# Pairing strands with a short-chain dehydrogenase

An exposed β-strand offers a binder backbone hydrogen bonds, but water satisfies those groups too, so the side chains around them must help make the exchange worthwhile. That was the problem at this site on an NAD(P)-dependent dehydrogenase from Nonomuraea dietziae, a member of the short-subunit alcohol dehydrogenase family. All structures and binding effects described here were computed, and none was measured in a laboratory.

Target sequence: MMTLDLRDPMAVDVFATAVEERYGRVDILVTSATATTAAPFESVSARAERALIEDNFLQVTGLIRRMLPLMGDGSAIVNLVQDEPCHALDAAVKAAVESLSGSLAVELAPRGISVMAVTVEQAYQLWWSGIPSV

Starting minibinder, 70 residues: SSARRPVALVFIDDPEAAILVARFLRRQGYPVRIVPDIEEGRRYVEEHDNAALILVDDPDGLRLTFEPPS

Computed backbone of the complex, before any changes:
């Protein structure tokens, strides 16, 4: 089976169109920026570096950009990031997603949309120990 | 717009993380479906009235199985 992946803007758009036509809204969007090279900077090829940025940053921005028109007051964006990366490129991508999330939180607050960058464990702790939904 | 039918879209490339997020969403009342790719996700959306959809990039299906909503 040919699989359309999340890095392909056309595949994301076809999926988002189906969501828009069927549901008309998105209340929670979770993205994942946890792909890793797990390698020292000098050992990462240009191809692997490009893939890391595509898989962790451009996929995240692409998903958010496409779904945001369907999101309104009370909705949330949760960007999952790697826990304690020990290699330079992995750490840089985490920092980029954290910075994006913080800035988007400010930009989208007037629309009632919250944005956060958290690890999977942090998300679990927040949701488990937090307030029941709506 | 329409009734309160919450929609959660989750794009995760880690099967263990997907299971944790699915457990959390189900506790919150979302009828969660885990799909192995975006095309299966599209088909699910077209056939169902609710969505807590977790897309996991697992093309071989080795770690996750499809479960229909109850």

In the starting model, the binder's first strand paired with the target's backbone at Asp27, Ile28, Val30 and Ser32. Its second helix lay against the target helix bearing Phe15 and Tyr23, while its first helix reached toward target Val120 and Trp128. A script chose the mutations, and each candidate was made from, and compared with, the best design so far, called the reference.

## 1. Alanine 8 to isoleucine

Binder Ala8, in the pairing strand, rested against target Ile28. The candidate was far superior by the score and became the reference. Ile8 touched the same partner, so the gain probably came from filling that contact more completely. A β-branched side chain also favors an extended backbone, which may have steadied the strand.

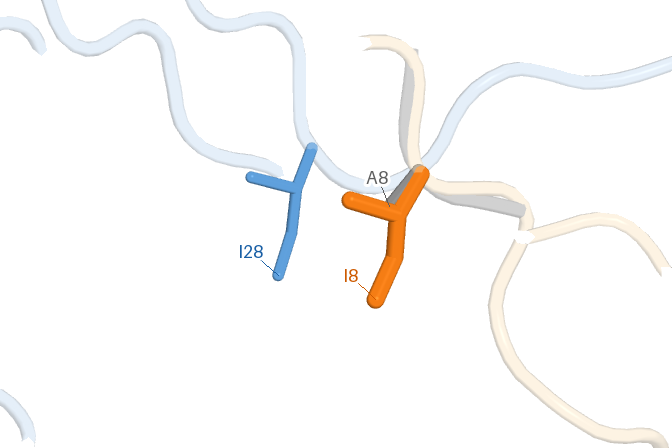
Alanine 8 to isoleucine beside target Ile28, with the old side chain in gray, the new one in orange and the target in blue. Throughout, dashed lines are the polar contacts of just the one model drawn; the discussion ignores those that don't recur across predictions.

## 2. Valine 7 to histidine

Binder Val7 lay against target Tyr23, Arg25 and Val26, and its backbone bonded to target Asp27 and Ile28. Histidine was predicted to be damaging and was dropped. The backbone bonds survived, but of the three packing partners only Tyr23 remained. Binder His48 also lost its bond to target Arg22. A polar ring apparently fitted this niche less well than a compact hydrocarbon.

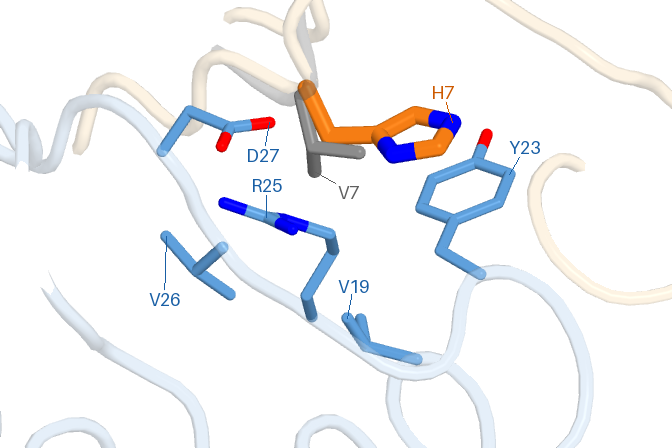
Valine 7 to histidine among target Val19, Tyr23, Arg25, Val26 and Asp27.

## 3. Glutamate 39 to phenylalanine

In the binder's second helix, Glu39 leaned on target Leu4. The mutation was predicted to be tolerated, without gain, and the reference stood. Phe39 found no consistent partner, suggesting that the original contact mattered little and that a hydrophobic ring adds nothing unless it can settle against something.

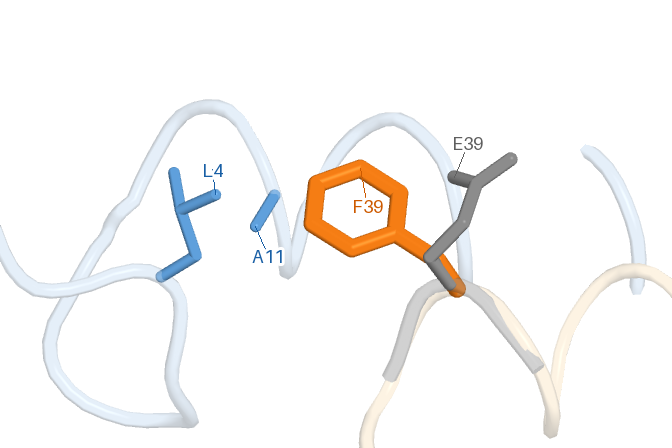
Glutamate 39 to phenylalanine near target Leu4 and Ala11.

## 4. Glutamate 46 to glutamine

Further along that helix, binder Glu46 grazed target Ala18 and Arg22. By the score, the candidate was level with the reference, and it was not kept. Gln46 still brushed Arg22. Despite the nearby arginine, the negative charge seemed dispensable.

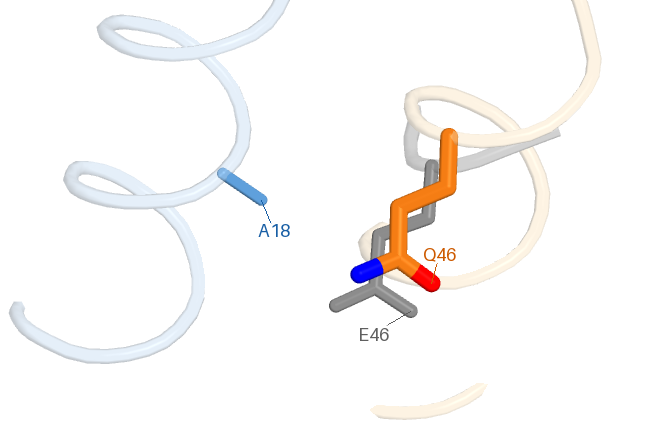
Glutamate 46 to glutamine near target Ala18.

## 5. Valine 10 to isoleucine and isoleucine 38 to histidine

Binder Val10 met target Val30 across the paired strands, while binder Ile38 nestled among target Leu4, Leu6, Ala11, Val12 and Phe15. The pair proved far inferior by the score and was discarded.

Ile10 still touched Val30. His38 lost Leu4, kept the other partners and bonded to the backbone of target Asp5. Burying a polar ring among these hydrocarbons could have cost more than the bond returned, but crowding at position 10 was also possible, and the effects were not separated.

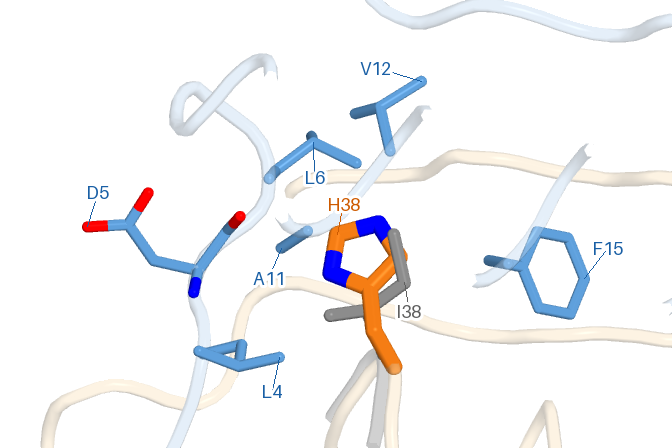
Isoleucine 38 to histidine among target Leu4, Asp5, Leu6, Ala11, Val12 and Phe15.

## 6. Proline 6 to asparagine and aspartate 49 to tyrosine

Both positions lay in binder loops, Pro6 against target Asp27 and Asp49 only just reaching target Arg22 and Tyr23. Together the mutations were predicted to be severely damaging, so the reference was retained. Asn6 made only glancing contact with Asp27, while Tyr49 settled against Arg22. Losing proline may have loosened the entry to the pairing strand, though the tyrosine could equally have been responsible.

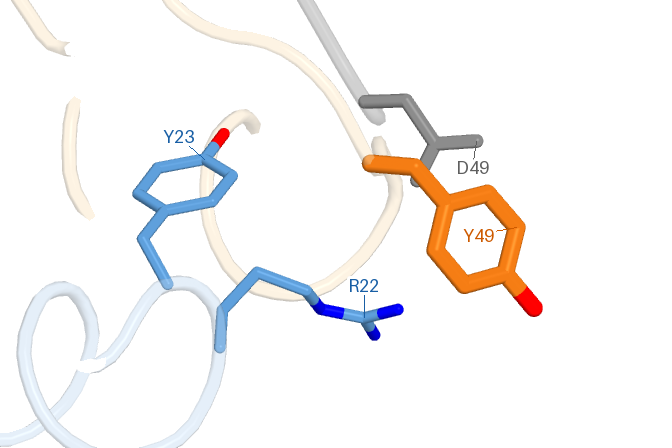
Aspartate 49 to tyrosine beside target Arg22 and Tyr23.

## 7. Valine 7 to threonine

This mutation exchanged a methyl group for a hydroxyl where binder Val7 met target Tyr23, Arg25 and Val26. The candidate was far inferior by the score and was set aside. No reliable binding arrangement emerged, so its contacts could not be read. Since threonine has nearly the shape of valine, polarity was the likelier problem, consistent with the histidine result.

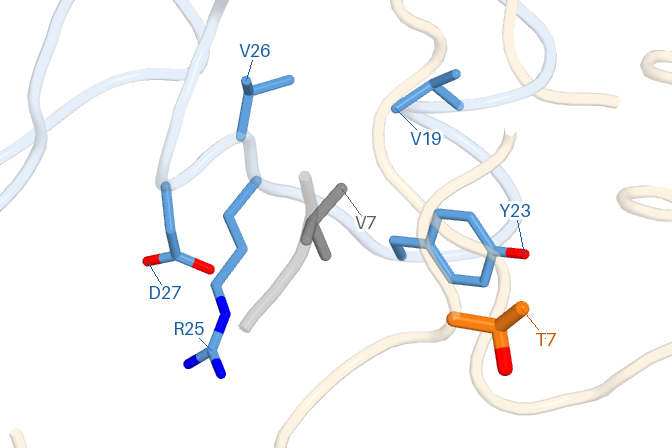
Valine 7 to threonine, overlaid on the reference pose, with target Val19, Tyr23, Arg25, Val26 and Asp27.

## 8. Leucine 9 to methionine and valine 45 to threonine

Binder Leu9 reached from the strand to target Phe15, Val19, Val26 and Met67. From the second helix, binder Val45 covered target Phe15, Ala18, Val19, Arg22 and Tyr23. A heavily damaging effect was predicted, and neither mutation went forward.

Met9 no longer touched Met67. Thr45 gained hydrogen bonds involving backbone with Arg22 and Tyr23, but packed against Tyr23 alone. Both mutations thinned the hydrophobic contact, and either could have caused the decline.

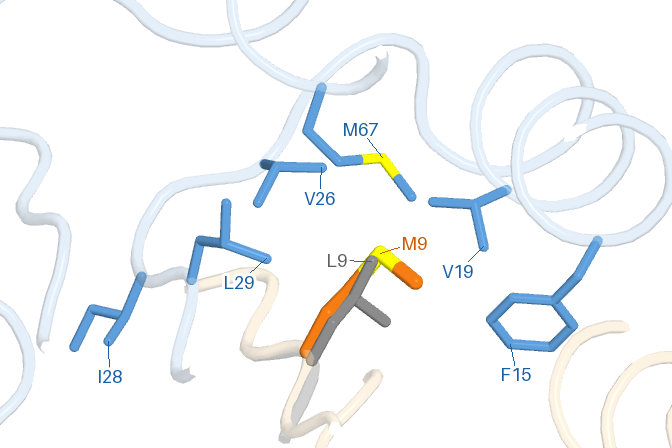
Leucine 9 to methionine among target Phe15, Val19, Val26, Ile28, Leu29 and Met67.

## 9. Leucine 9 to phenylalanine and isoleucine 12 to leucine

Binder Leu9 occupied the hollow lined by target Phe15, Val19, Val26 and Met67, and binder Ile12 touched target Leu80 at the strand's far end. The score placed this candidate far below the reference, which stayed.

Phe9, like methionine, lost Met67, and Leu12 traded Leu80 for target Ser32. A new salt bridge from binder Arg4 to target Asp27 did not compensate. Side-chain shape may have mattered as much as hydrophobicity here, although neither position was tested alone.

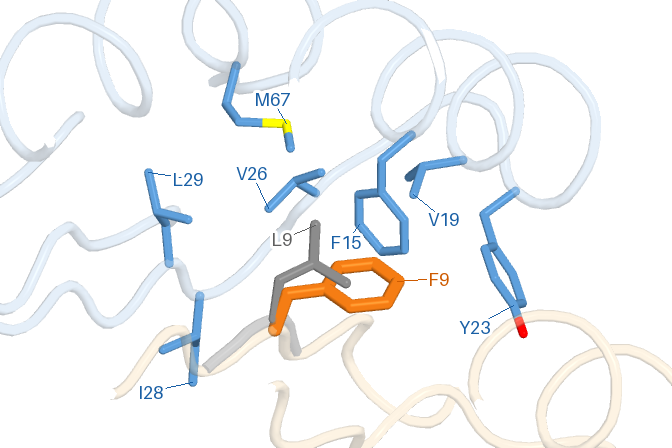
Leucine 9 to phenylalanine among target Phe15, Val19, Tyr23, Val26 and Met67.

## 10. Valine 7 to tyrosine

Here a large aromatic side chain replaced binder Val7 beside target Tyr23, Arg25 and Val26. It was predicted to be strongly damaging and was rejected. The modelling could not place this binder with confidence. Bulk may have contributed, but tyrosine, threonine and histidine all brought a polar group to a niche that seemed to prefer a small, apolar one.

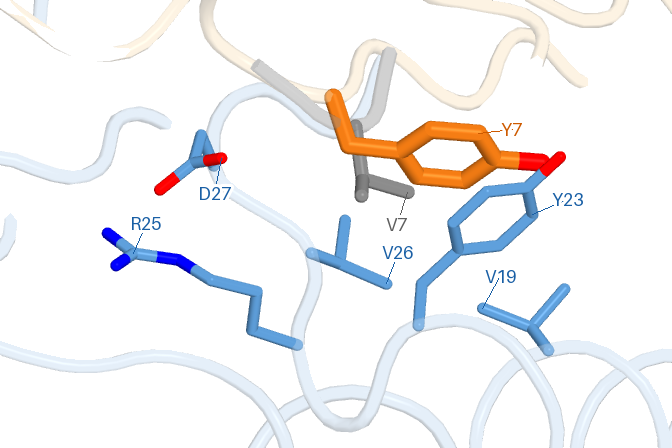
Valine 7 to tyrosine with target Val19, Tyr23, Arg25, Val26 and Asp27.

## 11. Arginine 27 to histidine

Arg27, on the binder's first helix, lay against target Trp128. Histidine was predicted to be tolerated but offered no advantage, leaving the reference unchanged. His27 kept the contact. Both side chains have flat groups that can rest on an indole ring, which may explain the indifference.

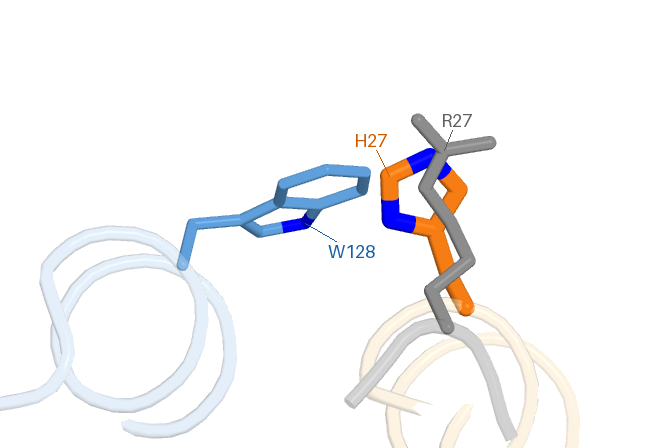
Arginine 27 to histidine beside target Trp128.

## 12. Valine 10 to alanine

Binder Val10 packed against target Val30 in the pairing strand. The candidate was neither superior nor inferior by the score and was not adopted. Ala10 still reached Val30, and elsewhere binder Leu20 met target Val120. A single methyl group appeared sufficient at this position.

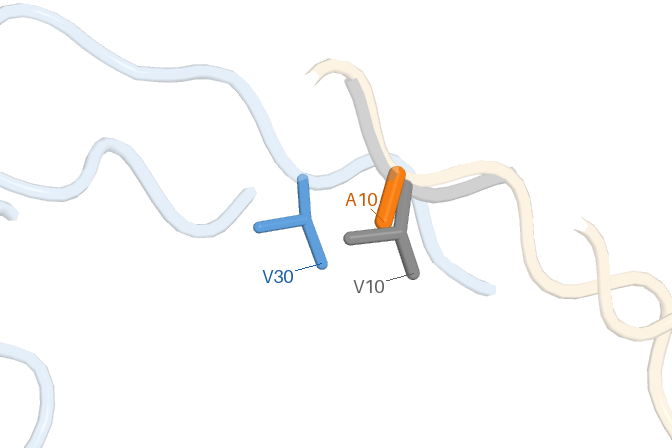
Valine 10 to alanine opposite target Val30.

## 13. Valine 10 to alanine and asparagine 50 to proline

Alanine again replaced binder Val10 opposite target Val30, this time with a mutation of binder Asn50, a loop residue that made a backbone hydrogen bond with target Tyr23. The combination was predicted to be advantageous and became the new reference, carrying Ile8, Ala10 and Pro50.

Ala10 kept its contact, and Pro50 packed against Tyr23 in place of the hydrogen bond. Binder Ala51 withdrew from Tyr23, and binder Phe24 gained target Tyr124. Because alanine alone had been neutral, the gain probably came from proline, by itself or in concert with alanine. Its ring suits an aromatic face and may also have stiffened the loop.

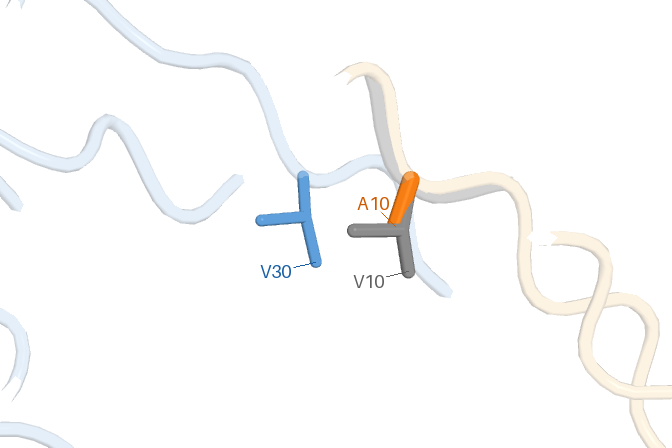
Valine 10 to alanine, one of this candidate's two mutations, next to target Val30.

## 14. Aspartate 49 to glutamate

In the new reference, binder Asp49 formed a salt bridge with target Arg22. Lengthening it was predicted to be tolerated, with no benefit, so aspartate stayed. Glu49 lost the bridge and merely skimmed target Tyr23. The ion pair presumably contributed little, as is common where water competes for both charges.

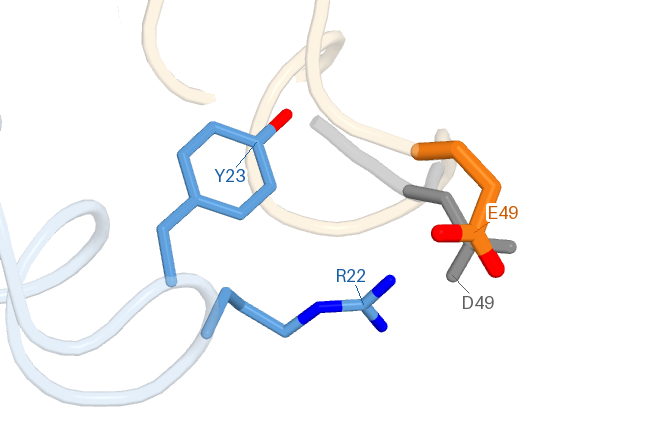
Aspartate 49 to glutamate near target Arg22 and Tyr23.

## 15. Aspartate 57 to alanine

Binder Asp57, in a loop, was in marginal contact with target Leu4. The alanine candidate was inferior by the score and was passed over. Yet Ala57 packed against target Leu6, and binder Arg27 regained target Trp128, so the contacts did not explain the loss. The aspartate may have helped shape the binder's own loop.

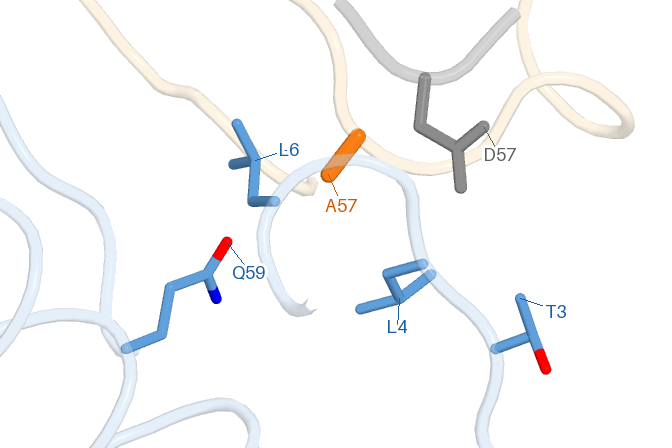
Aspartate 57 to alanine near target Thr3, Leu4, Leu6 and Gln59.

## 16. Aspartate 37 to serine and isoleucine 38 to leucine

Binder Asp37 touched target Leu4, and its neighbor Ile38 contacted target Leu4, Ala11, Val12 and Phe15. The score was essentially unchanged, and the reference held. Ser37 only grazed target Asp5. Leu38 gave up Leu4 but added Asp5, including a backbone hydrogen bond, and Leu6, while keeping the other partners. This patch seemed to accept either aliphatic isomer, although opposing effects of the two mutations could not be excluded.

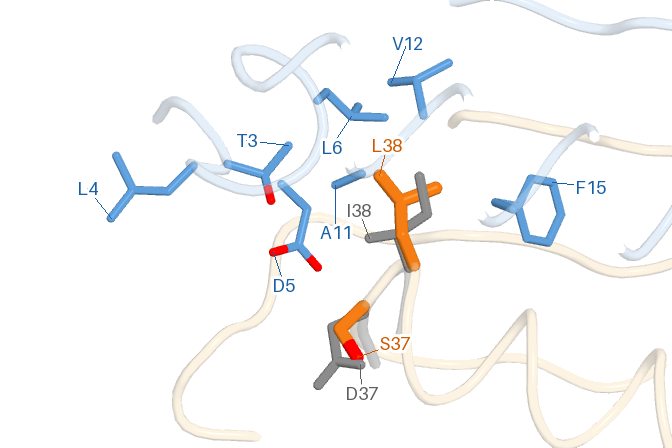
Aspartate 37 to serine and isoleucine 38 to leucine with target Thr3, Leu4, Asp5, Leu6, Ala11, Val12 and Phe15.

## What this target wants from a binder

The best design was candidate 13, combining alanine 8 to isoleucine, valine 10 to alanine and asparagine 50 to proline. It was far superior to the starting design by the score, and its interface was modelled with confidence.

Final sequence: SSARRPVILAFIDDPEAAILVARFLRRQGYPVRIVPDIEEGRRYVEEHDPAALILVDDPDGLRLTFEPPS

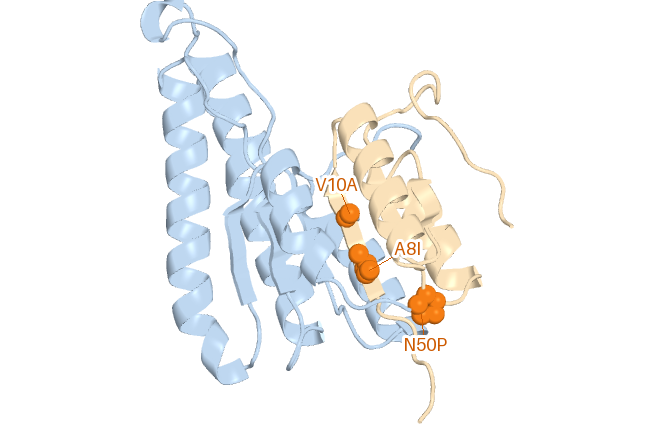
The final complex, with the target in pale blue, the binder in pale orange and side chains differing from the start as orange spheres.

The predictions favored a binder strand paired with the target's backbone from Asp27 to Ser32 and dressed with well-fitted hydrophobic side chains. On the binder, that meant compact, apolar valine at position 7 and isoleucine rather than alanine at position 8, against target Ile28. Alanine sufficed at position 10. Leu9 and Phe11 packed against target Phe15 and Met67, though the case for Leu9 rested on double mutations and Phe11 was never varied.

Around the strand, the predictions favored aliphatic residues at binder positions 38 and 45, over the target's Phe15 helix, and proline at position 50, against target Tyr23, all on evidence from paired mutations. They also supported keeping binder Asp57 and, less certainly, Pro6 and Ile12. Binder positions 27, 39, 46 and 49 each accepted a substitution without predicted gain. The things to avoid were polar or bulky groups at position 7 and, more tentatively, any trade of close hydrophobic packing for an extra hydrogen bond or salt bridge.